The starting design was a 66-residue helical minibinder, modelled with its first two helices lying against a largely helical surface of the target, a leucine rich repeat variant from Acidihalobacter.

Target sequence: MDYAQAYRALSTEERKTLALAADLDPGFRPHLVRDQWSLVKIYFGRRADLGPDEVAQLIEDPDQTVRITCARREDLSAEQVARCVADRDPNLRYFIARNVLLTEEQRQLLLADEDPLVRKAARKGPKRRRLEARPGQAEVIR

Starting binder sequence: MTEEMKIVLMQVFEDWKKNNPDATVKEQLEQALILLVQLVGDNPDDYSPEDLADYKKLKALIKAAN

Predicted starting complex, target first:
């Protein structure tokens, strides 16, 4: 199958449905991770089955809302957490301040952050991890 | 949501709208719902009655939007 041609033929709604599909054909994954539309990448970025290379691409996305989706993930490398801590956008730093992977050293840095909302998130600290989210919870939110 | 969360929601949402001027009403509502969940989380116990009402309202508006 010519996946690029098949993907281009899909409407935005069809691409969002594809990003959420439990039986996603892996041939579409490169097109989903590189979609120009932020909502498609956000839906894709919420998948539990993302590979390390897909996470790496999304955490560097130019759109802060895509990066924010990644900043909530619990499968980030230490380097990726550090990248979010250093992000120039205070909204990114706000979200990573609550990530369970944030180190105490990083929390101390964010307590001195220039942005008062980032400082407040750092005072709350990493959000206590729950057991893995119920099946389909992220999909219900769509 | 706390007042700080609401401020962050509005900052991210307005920036997203600015960068996505062709977004439909449905897409805007979807983004708002996504941000609510990103701020409050996936644990139902973290949702106040007001947060749950906002979640349900957004879901209904998204379903009704063209």
């Amino acid at each position: 199958m010519d996946y690029a041609q098949a993907y281009r033929a899909l409407s935005t709604e069809e691409r969002k449905t594809l990003a959420l599909a439990a039986d996603l054909d892996p041939g579409f994954r490169p097109h989903l991770v590189r979609d120009q539309w932020s909502l498609v990448k956000i839906y894709f970025g919420r998948r539990a089955d993302l590979g390390p290379d897909e996470v790496a691409q999304l955490i560097e996305d130019p759109d802060q809302t895509v990066r924010i989706t990644c900043a909530r993930r619990e499968d980030l490398s230490a380097e990726q957490v550090a990248r979010c801590v250093a992000d120039r956008d205070p909204n990114l730093r706000y979200f990573i301040a609550r990530n369970v992977l944030l180190t105490e050293e990083q929390r101390q840095l964010l307590l001195a952050d220039e942005d008062p909302l980032v400082r407040k998130a750092a005072r709350k600290g990493p959000k206590r991890r729950r057991l893995e989210a119920r099946p389909g919870q992220a999909e219900v939110i769509r | 949501m706390t007042e700080e969360m609401k401020i962050v929601l509005m900052q991210v949402f307005e920036d997203w709208k600015k960068n996505n001027p062709d977004a439909t009403v449905k897409e805007q509502l979807e983004q708002a719902l996504i941000l609510l969940v990103q701020l409050v989380g996936d644990n139902p116990d973290d949702y106040s009655p007001e947060d749950l009402a906002d979640y349900k309202k957004l879901k209904a508006l998204i379903k009704a939007a063209n």

On the binder's first helix, Glu4 paired with target lysines, Val8 and Val12 made nonpolar contacts, and Trp16 lay against the target's Trp37. From the second helix, Ile34 met the target's Ile42 and Tyr43, while Gln38 and Leu39 reached the target's Phe95.

All structures and outcomes here were computed rather than measured, with each replacement judged from its predicted interface. Each mutant was built on the best design so far, called the template, and compared with it.

For the binder carrying valine 12 to leucine, predicted association with the target was disfavored relative to the template. Val12, on the first helix, had rested against the target's Ile68 and Asn91. Leucine kept both and also reached Gln64 and Phe95, but the binder's Val8 lost the target's Phe95 and its Trp16 lost the target's Thr65. The larger side chain may have gained its contacts by crowding its neighbors out of theirs.

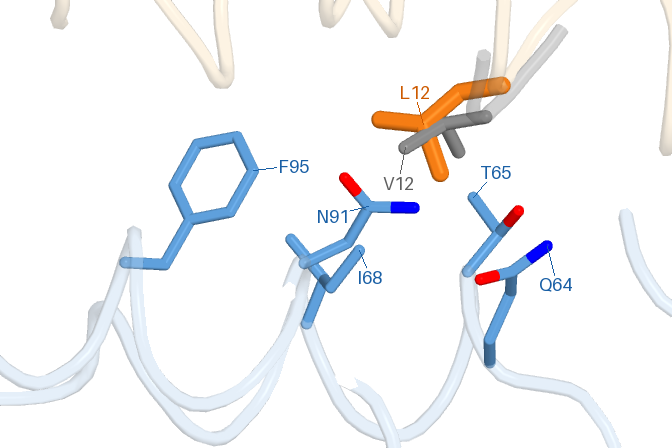
Valine 12 to leucine, with the old side chain in gray, the new one in orange, and target residues Gln64, Thr65, Ile68, Asn91 and Phe95 in blue. Dashes in these pictures mark polar contacts in a single prediction; a bond that most other predictions lack is treated as absent in the text.

The valine 8 to serine mutant showed much poorer predicted binding. Val8 had packed from the first helix against the rings of the target's Tyr94 and Phe95, and with serine the binder could not be placed reliably. A small hydroxyl-bearing side chain probably covered this aromatic patch poorly.

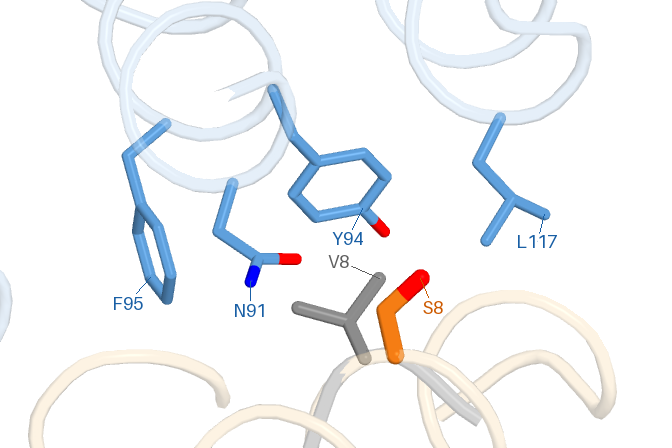
Valine 8 to serine, laid onto the template's pose, beside target Asn91, Tyr94, Phe95 and Leu117.

The asparagine 20 to leucine mutant was expected to bind the target far worse. Asn20, in the loop after the first helix, had leaned on the target's Trp37, and the mutant gave no dependable bound arrangement. Leucine might seem a natural partner for tryptophan, but asparagine adopts backbone turns that leucine disfavors, and the loop may have relied on that.

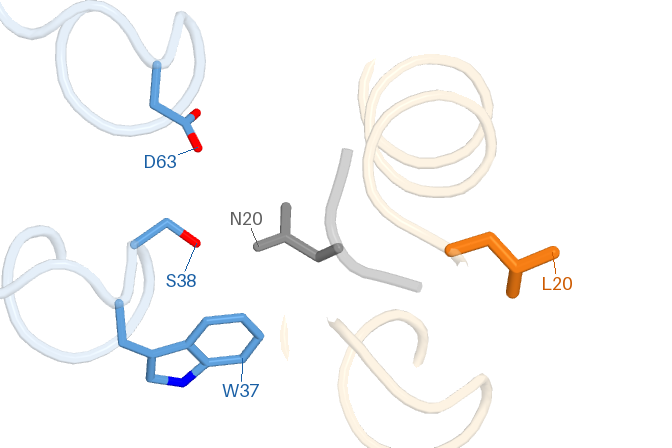
Asparagine 20 to leucine, superimposed on the template's pose, near target Trp37, Ser38 and Asp63.

With glutamate 4 to asparagine, the design ranked far below the template in predicted binding. Near the start of the first helix, Glu4 had formed salt bridges with the target's Lys120 and Lys124 and a hydrogen bond to its Tyr94. The mutant's placement was uncertain. Asparagine is shorter and neutral, so it plausibly lacked both the reach and the charge that suited these lysines.

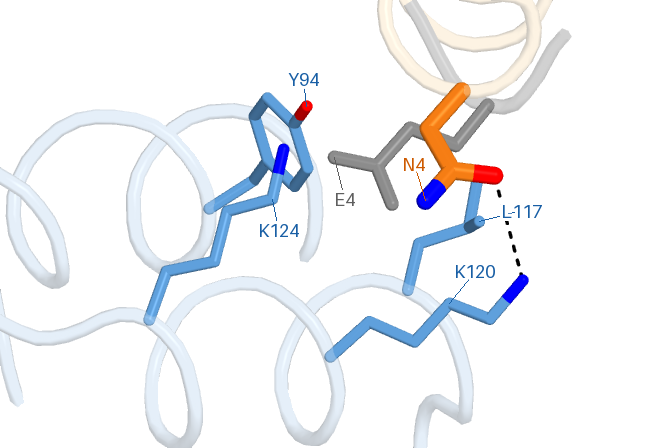
Glutamate 4 to asparagine, with target Tyr94, Leu117, Lys120 and Lys124.

Modelled engagement of the target by the valine 8 to threonine mutant waned sharply, and no convincing complex emerged. Threonine has nearly the shape of valine, with a hydroxyl in place of a methyl group. Taken with the serine result, this suggested that the target's Tyr94 and Phe95 needed a nonpolar partner, and that matching size was not enough.

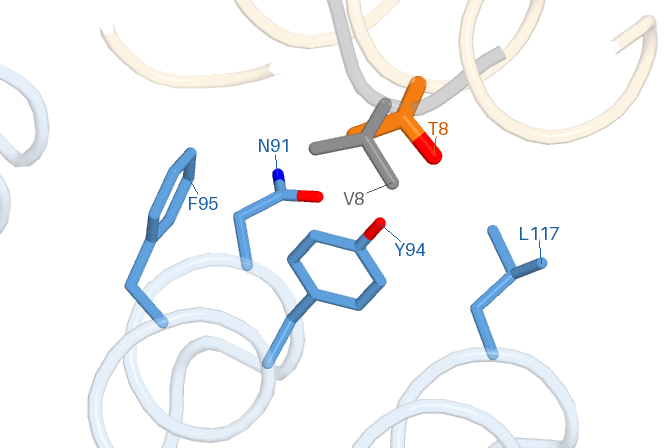
Valine 8 to threonine, with target Asn91, Tyr94, Phe95 and Leu117.

For the binder carrying glutamate 4 to glutamine, computed association was strongly disfavored. Gln4 still lay against the target's Tyr94 and Lys120, and it touched Leu117 and hydrogen-bonded to that residue's backbone. However, the salt bridges and the hydrogen bond to Tyr94 were gone, and the binder's Gln11, Gln31 and Asp46 also lost contacts. Because glutamine preserves glutamate's length, the missing negative charge was the likeliest cause.

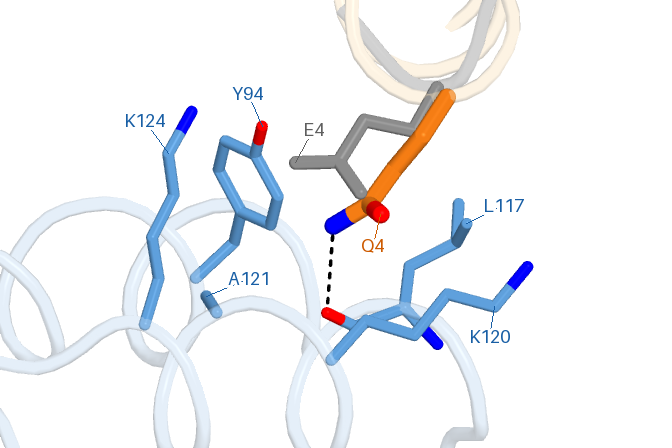
Glutamate 4 to glutamine, among target Tyr94, Leu117, Lys120, Ala121 and Lys124.

The threonine 2 to glutamine mutant showed better predicted binding. Thr2, in the loop ahead of the first helix, had only grazed the target's Lys124, whereas glutamine formed a hydrogen bond with it. The longer side chain apparently carried a polar group within reach of the lysine, and the gain came despite the loss of a salt bridge between the binder's Asp46 and the target's Lys127. This mutant became the template.

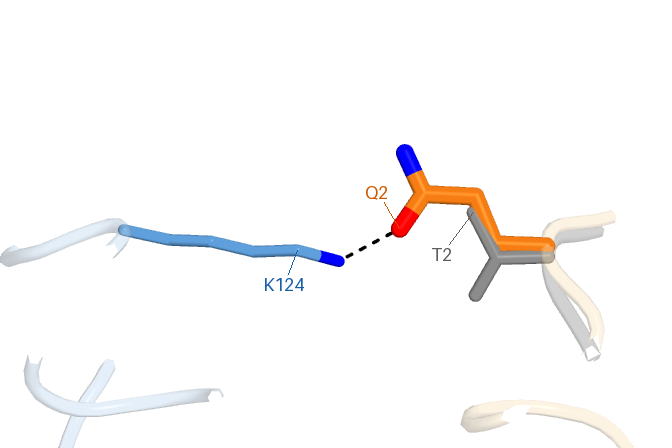
Threonine 2 to glutamine, beside target Lys124.

The asparagine 20 to glutamine mutant was predicted to bind far worse than this new template. Gln20 still touched the target's Trp37, but the binder shifted. Its Val12, Glu30 and Asp42 found new contacts, while its Gln2 lost the hydrogen bond to target Lys124, and its Glu4 and Gln38 stopped packing against target Tyr94 and Phe95, respectively. Keeping the amide was not sufficient, perhaps because the extra methylene changed how the loop seated the helices.

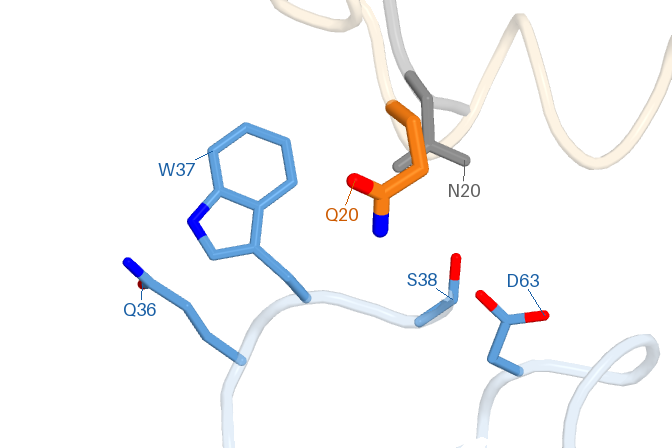
Asparagine 20 to glutamine, with target Gln36, Trp37, Ser38 and Asp63.

With aspartate 42 to glutamate, the binder fell far below the template in predicted affinity. Asp42, in the loop after the second helix, had formed a salt bridge with the target's Arg72 in the template, and the mutant had no well-defined position on the target. Since the charge was unchanged, aspartate's shorter reach or its influence on the loop's shape probably mattered.

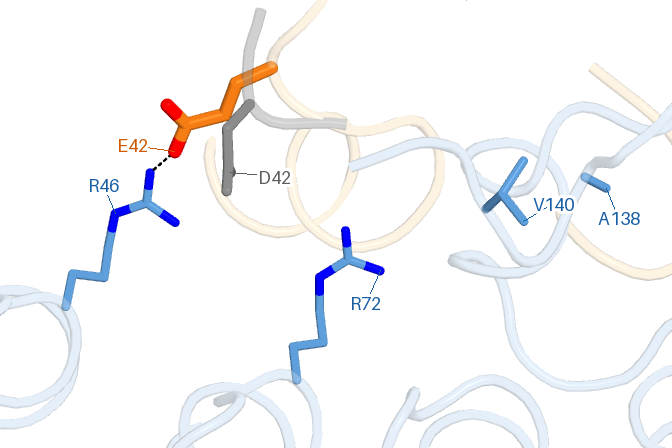
Aspartate 42 to glutamate, with target Arg46, Arg72, Ala138 and Val140.

Predicted engagement by the glutamate 30 to valine mutant dropped steeply. Glu30, on the second helix, had sat near the like-charged Glu13 of the target but had also formed a salt bridge with its Lys16. Valine removed the attraction along with the possible repulsion, and no trustworthy pose remained. The lost bridge may have mattered more, although valine's poor fit in helices could also have contributed.

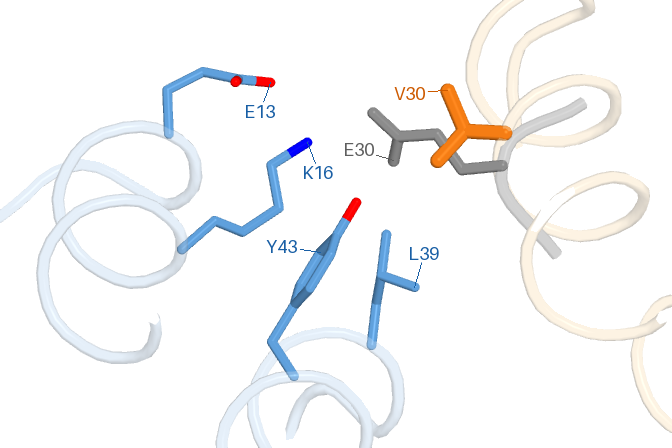
Glutamate 30 to valine, with target Glu13, Lys16, Leu39 and Tyr43.

For the binder carrying tyrosine 55 to glutamine, modelled association was heavily disfavored. Tyr55, on the third helix, had merely brushed the target's Glu139, and glutamine made no consistent contact. The binder's Val8 gained contacts, but its Glu4 and Gln38 lost packing against target Tyr94 and Phe95, and its Asp42 lost the bridge to target Arg72. The effect was probably indirect, with the tyrosine helping to support the binder's own fold.

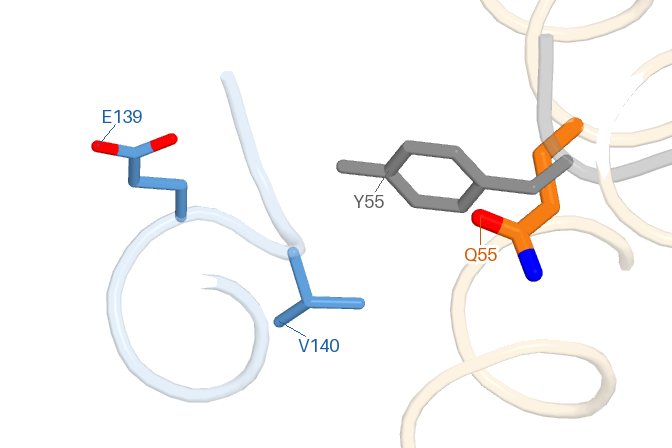
Tyrosine 55 to glutamine, near target Glu139 and Val140.

The asparagine 20 to leucine replacement, now made on the template containing Gln2, again gave much poorer predicted binding. Where the template had held Asn20 against the target's Trp37, the mutant could not be positioned with confidence. The added hydrogen bond at the other end of the first helix evidently did not compensate.

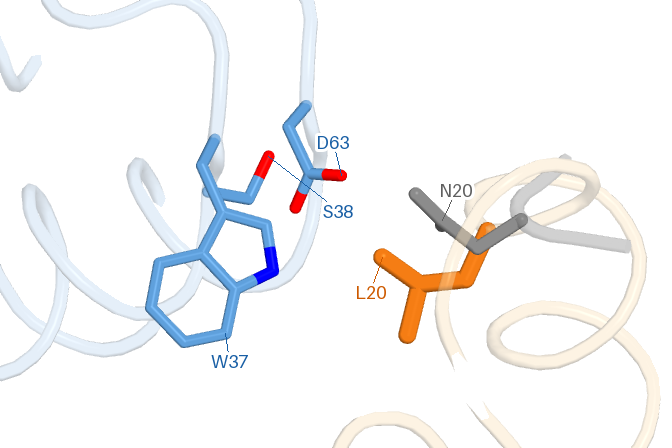
Asparagine 20 to leucine, with target Trp37, Ser38 and Asp63.

The lysine 59 to methionine mutant was expected to bind far worse. Lys59, on the third helix, had made only glancing contact with the target's Glu139, yet the uncharged methionine left the binding mode unresolved. The contacts did not explain so large an effect.

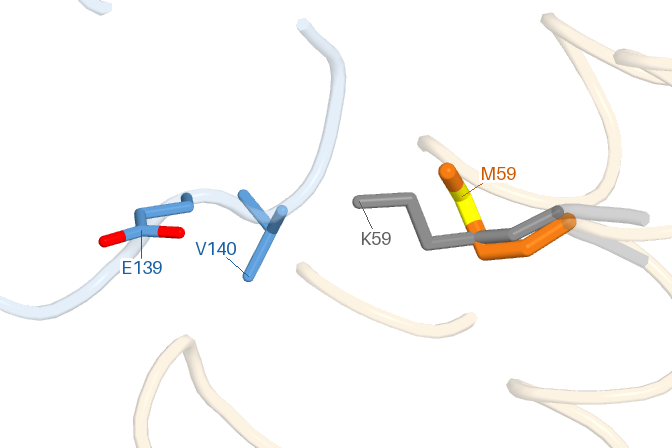
Lysine 59 to methionine, laid onto the template's pose, near target Glu139 and Val140.

With leucine 39 to glutamine, the binder ranked far beneath the template in computed binding. The binder's Leu39, late in the second helix, had rested on the target's Phe95, and glutamine instead hydrogen-bonded to its Arg72. The binder's Met5 and Val8 gained contacts, but its Gln38 lost target Phe95 and its Asp42 lost the bridge to target Arg72. A new hydrogen bond seemed a poor exchange for nonpolar packing and a charge pair.

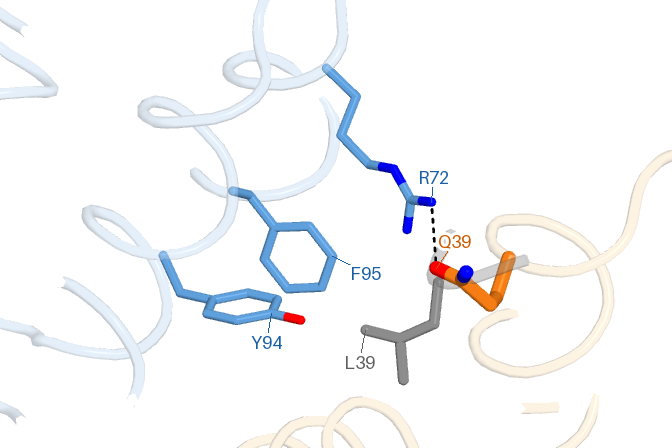
Binder leucine 39 to glutamine, with target Arg72, Tyr94 and Phe95.

Predicted engagement of the target by the glutamine 31 to methionine mutant intensified. Gln31, on the second helix, had touched the target's Leu39, whereas methionine settled against its Ile42 and Thr65. A flexible, nonpolar side chain of similar size probably suited the carbon surfaces of these residues better than an amide could. This mutant became the template, carrying both Gln2 and Met31.

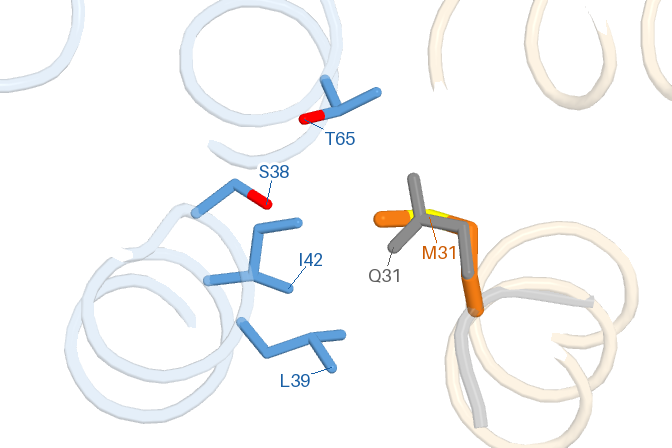
Glutamine 31 to methionine, with target Ser38, Leu39, Ile42 and Thr65.

For the binder carrying methionine 31 to arginine, predicted association was strongly disfavored. The packing against the target's Ile42 and Thr65 gave way to a complex too uncertain to interpret. Arginine is also flexible, but its bulky charged tip is costly to remove from water, which fitted the view that this site preferred a nonpolar occupant.

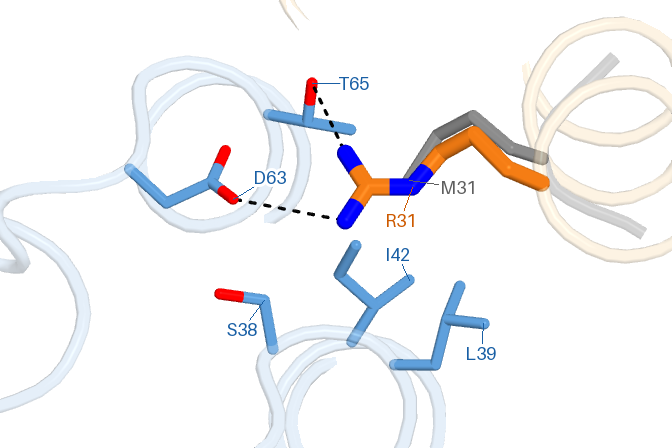
Methionine 31 to arginine, with target Ser38, Leu39, Ile42, Asp63 and Thr65.

The glutamine 38 to tyrosine mutant showed essentially unchanged predicted binding. Gln38, on the second helix, had hydrogen-bonded to the target's Thr69 and met its Arg72 through packing and a backbone hydrogen bond. Tyrosine kept a bond to Thr69 and spread its ring across Ile68, Thr69, Arg72 and Phe95, while the binder's Val8 gained target Leu117. The backbone bond disappeared, however, as did the salt bridge from binder Lys26 to target Glu13. Gains and losses may have cancelled, and the template kept Gln38.

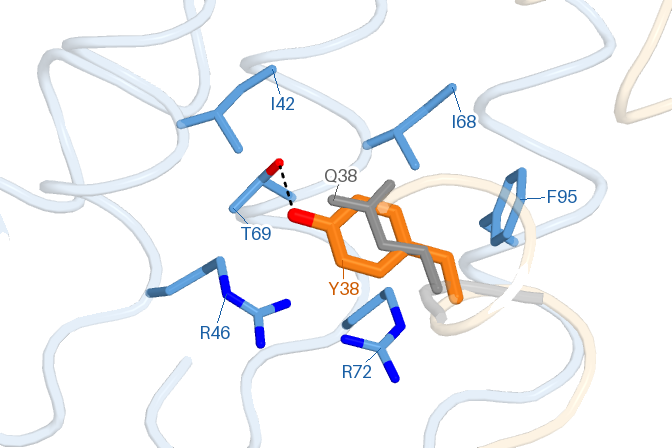
Glutamine 38 to tyrosine, with target residues including Ile68, Thr69, Arg72 and Phe95.

The best design overall combined threonine 2 to glutamine with glutamine 31 to methionine. It was predicted to bind far better than the starting design, through a confidently modelled interface.

Final binder sequence: MQEEMKIVLMQVFEDWKKNNPDATVKEQLEMALILLVQLVGDNPDDYSPEDLADYKKLKALIKAAN

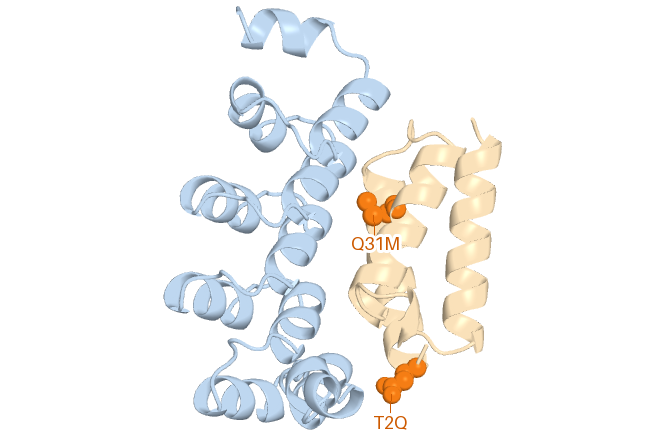
The whole final complex, with the target in pale blue, the binder in pale orange, and the replaced side chains, Gln2 and Met31, as orange spheres.

For this target, the predictions favored a binder whose first two helices presented a nonpolar center. Val8 and the binder's Leu39 covered the target's aromatic patch around Phe95, Met31 met target Ile42 and Thr65, and position 12 did better with compact valine than with leucine. The binder's Trp16 and Ile34 also packed in the interface but were never varied, and position 38 accepted either glutamine or tyrosine, both of which hydrogen-bonded to target Thr69.

Around that center, the predictions favored polar partners for the target's basic residues: glutamine at binder position 2 for Lys124, glutamate at 4 for Lys120 and Lys124, glutamate at 30 for Lys16, and aspartate at 42 for Arg46 and Arg72. They argued against polar side chains at binder positions 8 and 39, arginine at 31, and neutral replacements at 4 and 30. They also disfavored even conservative changes to the binder's loop residues Asn20 and Asp42, and cautioned against treating its Tyr55 and Lys59 as free to change simply because they hardly touched the target.